Side-chain changes in a minibinder against MacB

The target was the macrolide export ATP-binding/permease protein MacB from Bacilli, or possibly a single domain of it. The site was a largely hydrophobic set of beta strands, bordered by helices and loops. The 64-residue binder paired its N-terminal strand with target strands on either side and laid two helices against the sheet. All structures and outcomes here were computed predictions, and none was tested in the laboratory.

Target sequence: MDELSNTRLTKMGFIFQQPSLLKNLNILDNIILPSVKLNKKNVKTITEKGISLMNKVGLQNLETRNISQVSGGQLQRAGICRALMNNPEIIFGDEPTGALNSKSAQEIMEILRDINEKGTTIVLVTHDAKIAAQSERILFMNDGEIINELKLAKFHNHSLDKRIEEVTQKMQEMSI

Starting binder sequence: MMAVFIGDPPQPLVDLVKGKIQIVARERKAEAGDDDSMSPSEFARRLVLRFRDKHQDEVSAYFN

Co-folded model of the target and the binder:
């Protein structure tokens, strides 16, 4: 009962540009802490899930590392694992690739797309036309007001340049 | 600023998110006036608070 009830109460996940990880905890503990606080009786199961998620995002063997011992891209992947721990129905991302180089940003976007394909809704907030071009629905905002909308076909890598042009053109039209 | 959906979201979910964005923006403007810059983090946080407060009523229909 409590486990199902807690899962429903935590159906939203968050990914931030700067992951909010605790400096006194290792990577794995940062990932599982919110879940352990919600369900103290199942620490072993929660820990095993945390390790499994780490493996899926390419953080294998980093469980006991301090957050100062890993890269920004690895910290972001840890934040994604934390967001997934309670099986969220929706993840909100706050410019999740904004502090990453181009290669790392692309890897994070691939992880997010895989998560969406497994049934999790993903909404990102971004200034970056390249990131927006990898989505299928874009709401353009000025001061929080929605001023336009763009719907794109399913994303695939070879269409990225044309999609960036389309998004960029919409952005330019609205700067008038 | 853009809010973007990865995947092909159902239109009612898009409309729900649009409505919450507009509510959050209007509440923020009323509280702080014109000099308020709404960061992506503040937007995400307020959107979460709206979903948390109405999660059982609106979002459950999509996920049940």
């Amino acid at each position: 009962m409590d486990e199902l009830s807690n899962t429903r109460l935590t159906k939203m996940g968050f990914i931030f540009q700067q992951p909010s990880l605790l400096k006194n905890l290792n990577i794995l503990d940062n990932i599982i802490l919110p879940s352990v606080k919600l369900n103290k009786k199942n620490v072993k199961t929660i820990t095993e899930k945390g390790i499994s998620l780490m493996n899926k995002v390419g953080l294998q063997n980093l469980e006991t590392r301090n957050i100062s011992q890993v890269s920004g891209g690895q910290l972001q992947r840890a934040g994604i694992c934390r967001a997934l721990m309670n099986n969220p129905e929706i993840i909100f991302g706050d410019e999740p690739t904004g502090a990453l180089n181009s290669k790392s940003a692309q890897e994070i976007m691939e992880i997010l797309r895989d998560i969406n394909e497994k049934g999790t809704t993903i909404v990102l907030v971004t200034h970056d036309a390249k990131i927006a071009a990898q989505s299928e629905r874009i709401l353009f905002m000025n001061d929080g007001e929605i001023i336009n909308e763009l719907k794109l076909a399913k994303f695939h890598n070879h269409s990225l340049d044309k999609r960036i042009e389309e998004v960029t053109q919409k952005m330019q039209e609205m700067s008038i | 600023m853009m809010a973007v959906f990865i995947g092909d979201p159902p239109q009612p979910l898009v409309d729900l998110v649009k409505g919450k964005i507009q509510i959050v923006a209007r509440e923020r403007k009323a509280e702080a006036g014109d000099d308020d810059s709404m960061s992506p983090s503040e937007f995400a946080r307020r959107l979460v608070l709206r979903f948390r407060d109405k999660h059982q009523d609106e979002v459950s229909a999509y996920f049940n």

Each mutant was made from the best design so far and compared with it. The first, F63K, replaced a phenylalanine near the end of the binder's second helix that rested against target E89. Computed binding stayed about level, and the change was not kept. The lysine found no lasting partner, while binder H55 and Y62 picked up target T10 and P34, which may have offset the loss.

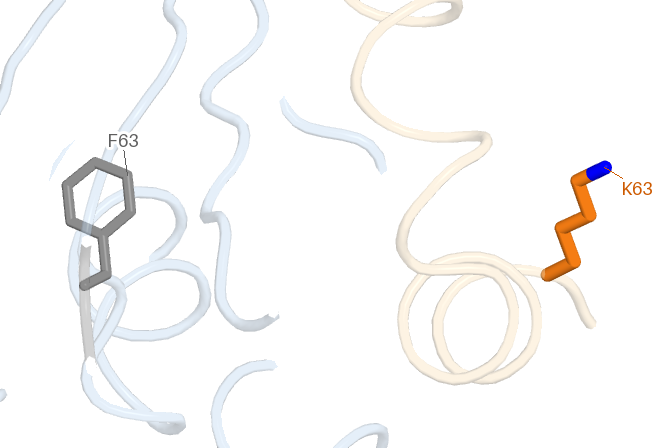
F63K, with the old binder laid onto the new pose, the old side chain gray and the new one orange; target residues, blue in close-ups, were too distant to draw here. Only one of the repeated predictions is pictured each time, with dashes for its possible hydrogen bonds; the text counts only contacts that most of the models share.

A3Y enlarged an alanine in the binder's strand that touched target L139 and shared a backbone hydrogen bond with it. The mutant ranked about the same and was set aside. The tyrosine kept that bond and also reached target V125 and M141, but binder M1 lost its packing against M141. The ring may have redistributed contact more than added to it.

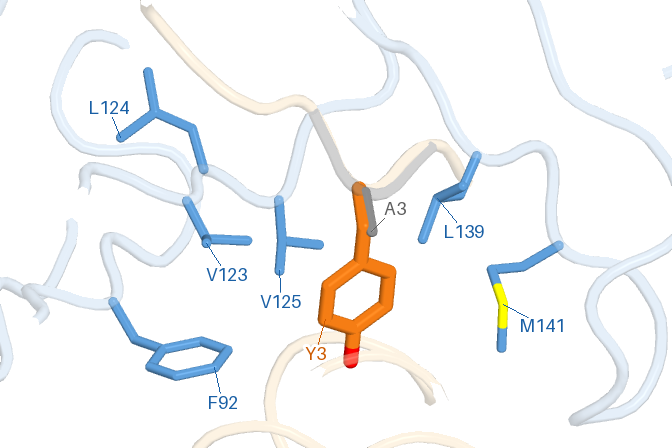
A3Y among target residues including V125, L139 and M141.

In the loop after the binder's strand, D8N removed the charge from an aspartate that only grazed target E136 and K151. This made no real difference to computed binding, so D8 stayed. The asparagine had no consistent contact, suggesting that the position contributed little in this design.

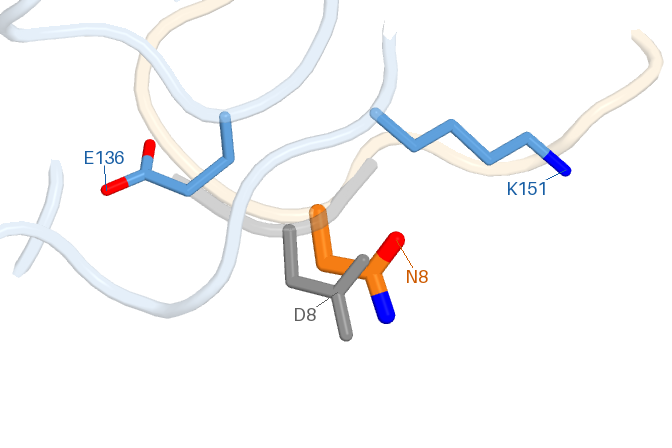
D8N beside target E136 and K151.

L47F put an aromatic ring in the binder's second helix, where the leucine had no regular contact with the target at this stage. The ranking hardly moved, and the leucine was retained. The phenylalanine lay against target V125, so there appeared to be room for a larger hydrophobic group but little reward for it.

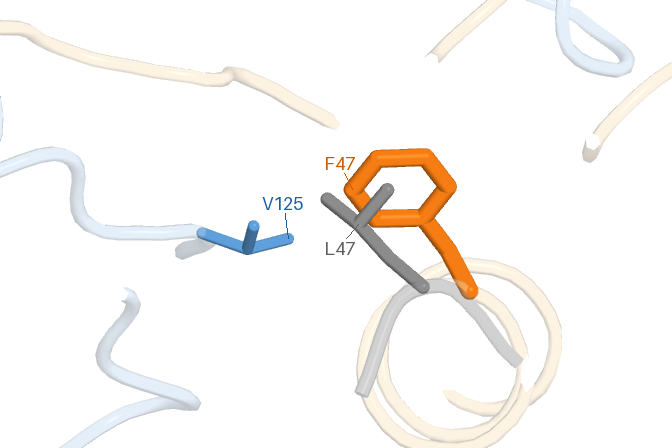
L47F and target V125, with the old binder laid onto the new pose.

A25L lengthened an alanine in the binder's first helix that sat against target G144. Computed binding went up sharply, and this became the best design so far. The leucine spread across target M141, G144, E145 and I146, and nearby binder Q22 gained hydrogen bonds to target E145 and the G144 backbone. The larger side chain probably covered nonpolar surface that alanine could not reach and helped seat the helix, although binder I21 and F63 gave up some packing.

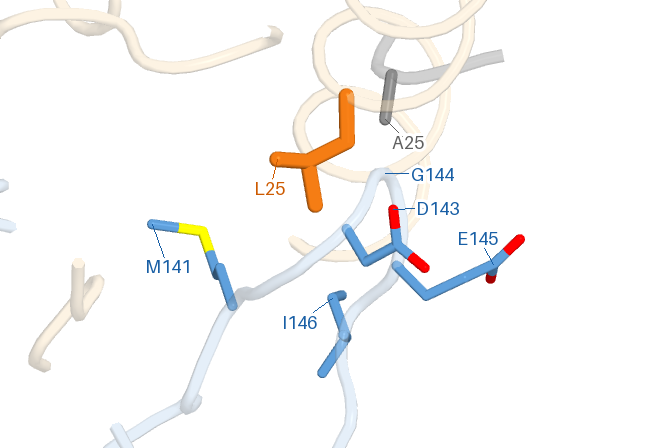
A25L with target M141, D143, G144, E145 and I146.

With L25 in place, Q11E added a negative charge early in the binder's first helix, where the glutamine only brushed target R137. The mutant ranked level with its parent and was not carried forward. The glutamate did form a salt bridge with R137. Such pairs often gain little at a surface, because both charges must give up favorable contact with water, and that may have applied here.

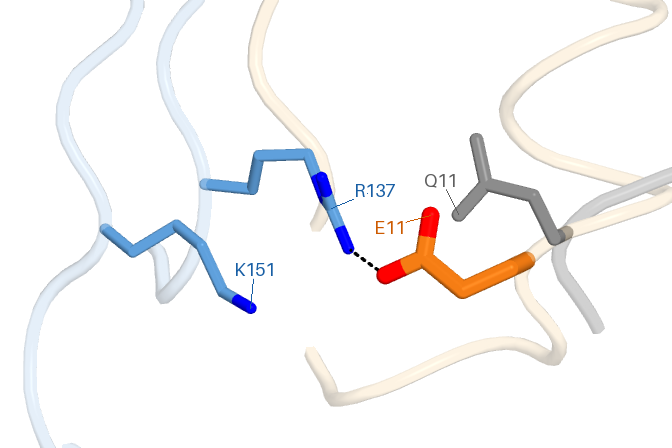
Q11E near target R137 and K151.

R46Q exchanged an arginine in the binder's second helix, which had no stable target contact, for a neutral glutamine. It ranked higher, making A25L+R46Q the best design so far. The glutamine did not engage the target either. Elsewhere, binder M1, A3 and I21 gained packing with target T126, L139 and F92 respectively, while binder M2 and L25 lost some. The contacts did not clearly explain the gain, which may have been indirect.

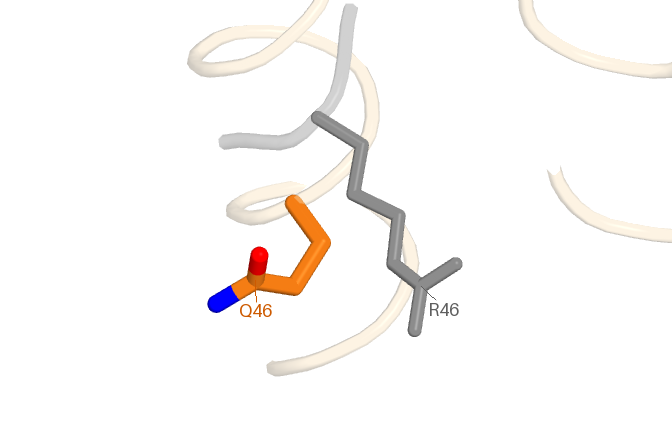
R46Q, with the old binder laid onto the new pose and no target residue near enough to draw.

D36N neutralized an aspartate in the loop between the binder's helices, another residue without a regular partner on the target. Computed binding was essentially unchanged, and the change was dropped. The asparagine likewise stayed free of the target. A hydrogen bond appeared between binder S60 and the backbone of target K11, with no evident benefit.

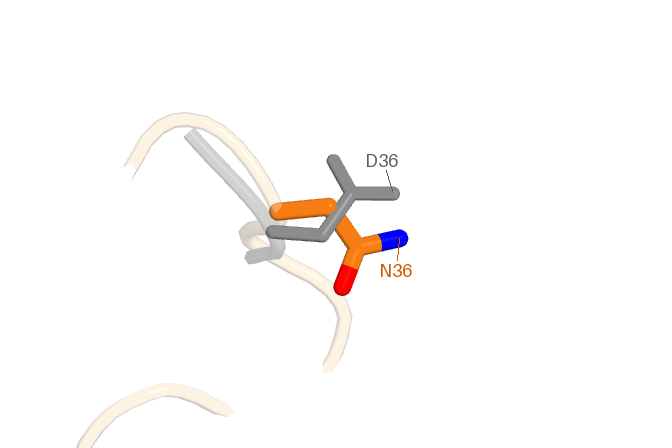
D36N, with no target residue close enough to show.

V4A trimmed a valine in the binder's strand that nestled among target L124, A132, S135 and I138. Computed binding went down, so the valine stayed. The alanine preserved the backbone hydrogen bond to target L124, but its side chain reached only A132. The lost methyl groups probably left a mostly hydrophobic pocket underfilled, which strand pairing could not make up for.

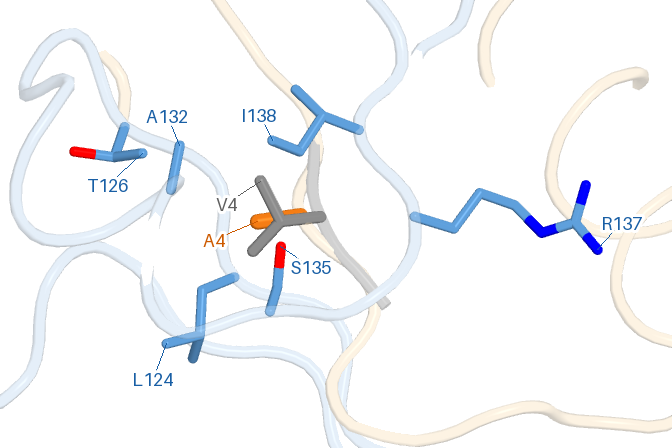
V4A among target residues including L124, A132, S135 and I138.

L47K placed a charge on the binder's second helix, at a leucine that by now leaned on target V125. The mutant ranked far lower and was discarded. The lysine made no lasting contact, and binder I21 and P40 lost touch with target F92 and H127. Since phenylalanine had been tolerated earlier, the position seemed to need hydrophobic character more than an exact shape. A charge is costly to bury beside a nonpolar sheet.

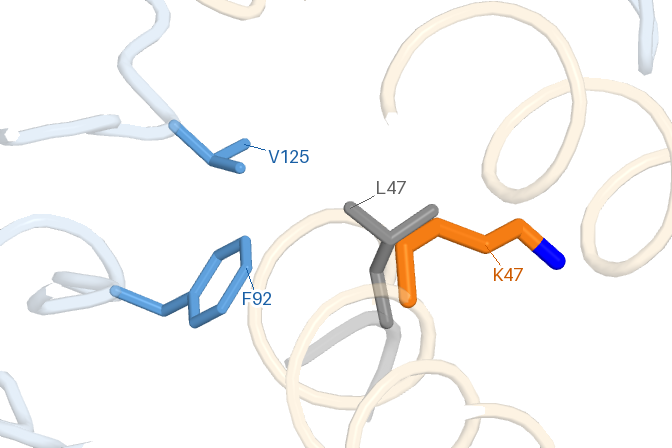
L47K with target F92 and V125.

Late in the binder's second helix, S60T added a methyl group to a serine that touched target K11 and hydrogen-bonded to the backbone of target R8. The ranking held steady, and serine was kept. The threonine still met K11 but lacked the hydrogen bond, which suggested that this bond was not a major support.

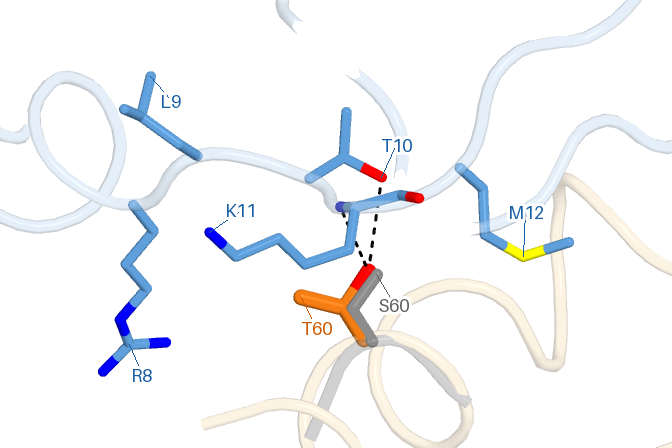
S60T alongside target residues R8 through M12.

M2F altered a methionine in the binder's strand that contacted target H127, A132, I138, F140 and M171 and paired with the T126 backbone. There was no appreciable shift in computed binding, and M2 remained. The phenylalanine kept those partners and extended to target D128, A129 and V167, while binder Q22 lost its hydrogen bond to target E145. The pocket apparently accepted either large hydrophobic residue.

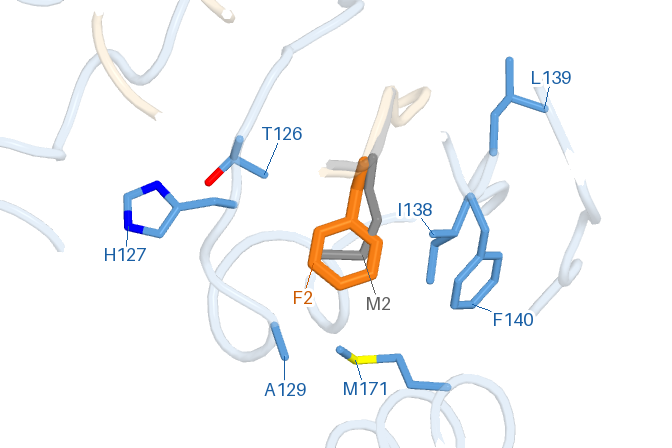
M2F among target residues including H127, A129, I138, F140 and M171.

Just past the binder's strand, I6F enlarged an isoleucine lying against target R113, N116 and I122. This mutant ranked lower and was not kept. The phenylalanine held the backbone hydrogen bonds to target N116 and I122, left R113, and reached M109, L124, Q134 and S135. However, binder M1, A3 and K18 lost packing with target T126, L139 and I146. Making room for the ring may have disturbed the fit elsewhere.

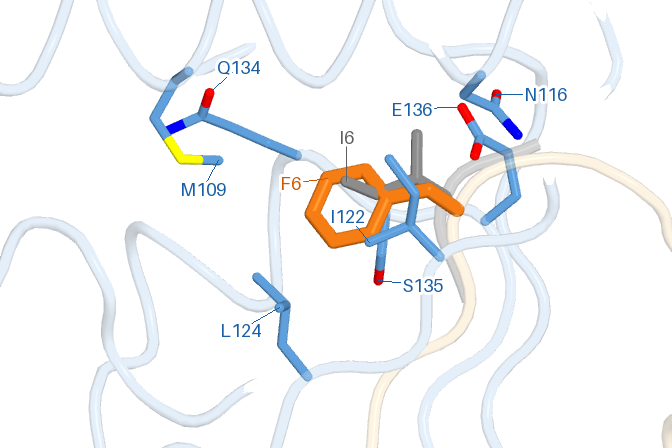
I6F with target residues including M109, N116, I122, L124 and S135.

D57V replaced an aspartate in the binder's second helix that made only glancing contact with target L9. Computed binding went down steeply, and the aspartate was retained. The valine pressed against target T10, K11 and M12, while binder M1, A3 and K18 again lost packing. The new contacts did not account for so large a drop. Valine's poor fit to helical backbones or the loss of the negative charge could have contributed.

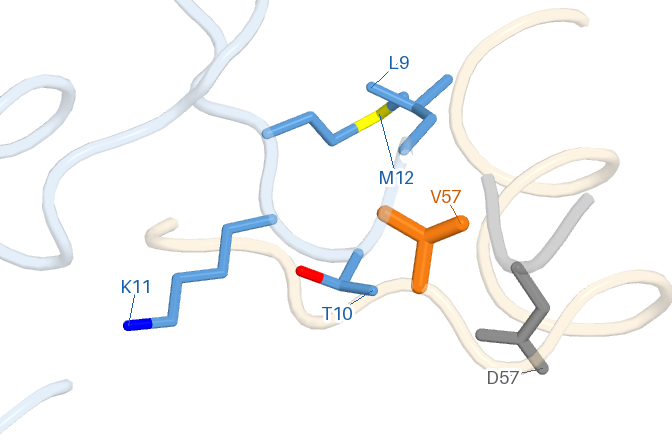
D57V next to target L9, T10, K11 and M12.

In the same binder helix, R52V shortened an arginine that lay against target F14. The result ranked much lower, so R52 stayed. The valine touched target M12 instead, and binder M1, A3 and I21 lost packing, despite gains at other positions. Arginine's long side chain can cover an aromatic ring, and a short, branched replacement probably lacked that reach while also suiting the helix less well.

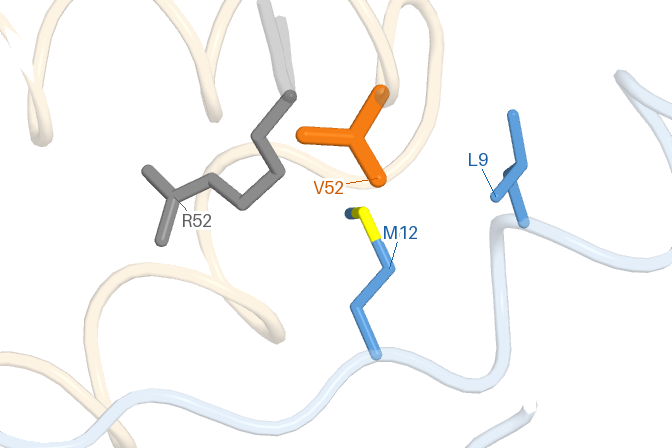
R52V with target L9 and M12, the old binder laid onto the new pose.

F5Q put a polar side chain in the binder's strand, where phenylalanine contacted target V123, R137 and L139. Computed binding went down by a wide margin, and the change was rejected. The glutamine kept the backbone hydrogen bonds to target E136 and R137 and still touched R137, but it lost V123 and L139, and the binder shifted on the target. The ring had likely anchored the strand on this hydrophobic patch.

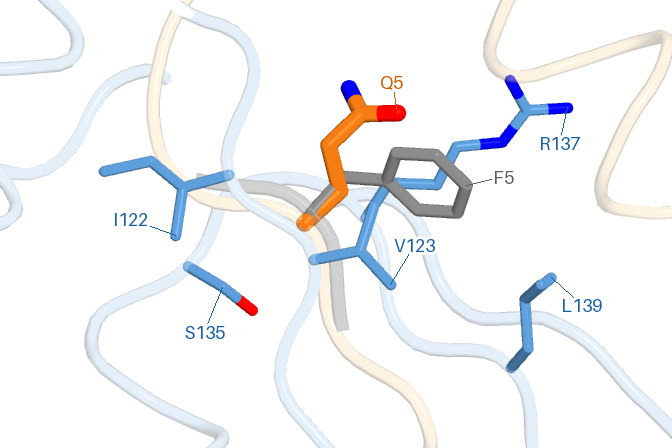
F5Q among target residues including V123, R137 and L139.

The best design overall was A25L+R46Q. It ranked far higher than the starting binder, and its interface was predicted with confidence.

Final binder sequence: MMAVFIGDPPQPLVDLVKGKIQIVLRERKAEAGDDDSMSPSEFARQLVLRFRDKHQDEVSAYFN

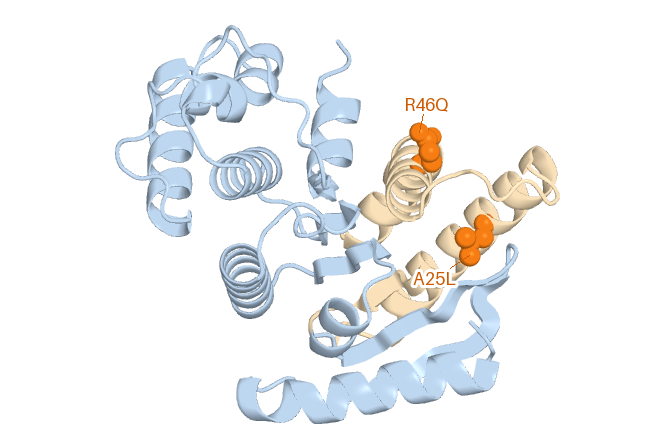
The whole final complex, with the target pale blue, the binder pale orange and the changed side chains, L25 and Q46, as orange spheres.

Against this target, the predictions favored a binder strand that combined backbone pairing with well-fitted hydrophobic side chains. That meant methionine or phenylalanine at binder position 2, valine at 4 between target L124 and I138, phenylalanine at 5 over target V123 and L139, and isoleucine at 6. On the binder's helices they favored leucine at 25 against the target turn around G144, a hydrophobic residue at 47 near target V125, and the long arginine at 52 beside target F14. Binder Q46 and D57 were also preferred, for less clear reasons.

The changes to avoid, by these predictions, were shrinking binder position 4, making 5 polar, enlarging 6 to a ring, putting lysine at 47, and placing valine at 52 or 57. Extra aromatic bulk at binder positions 2, 3 or 47 and a salt bridge from 11 brought no clear gain in computed binding.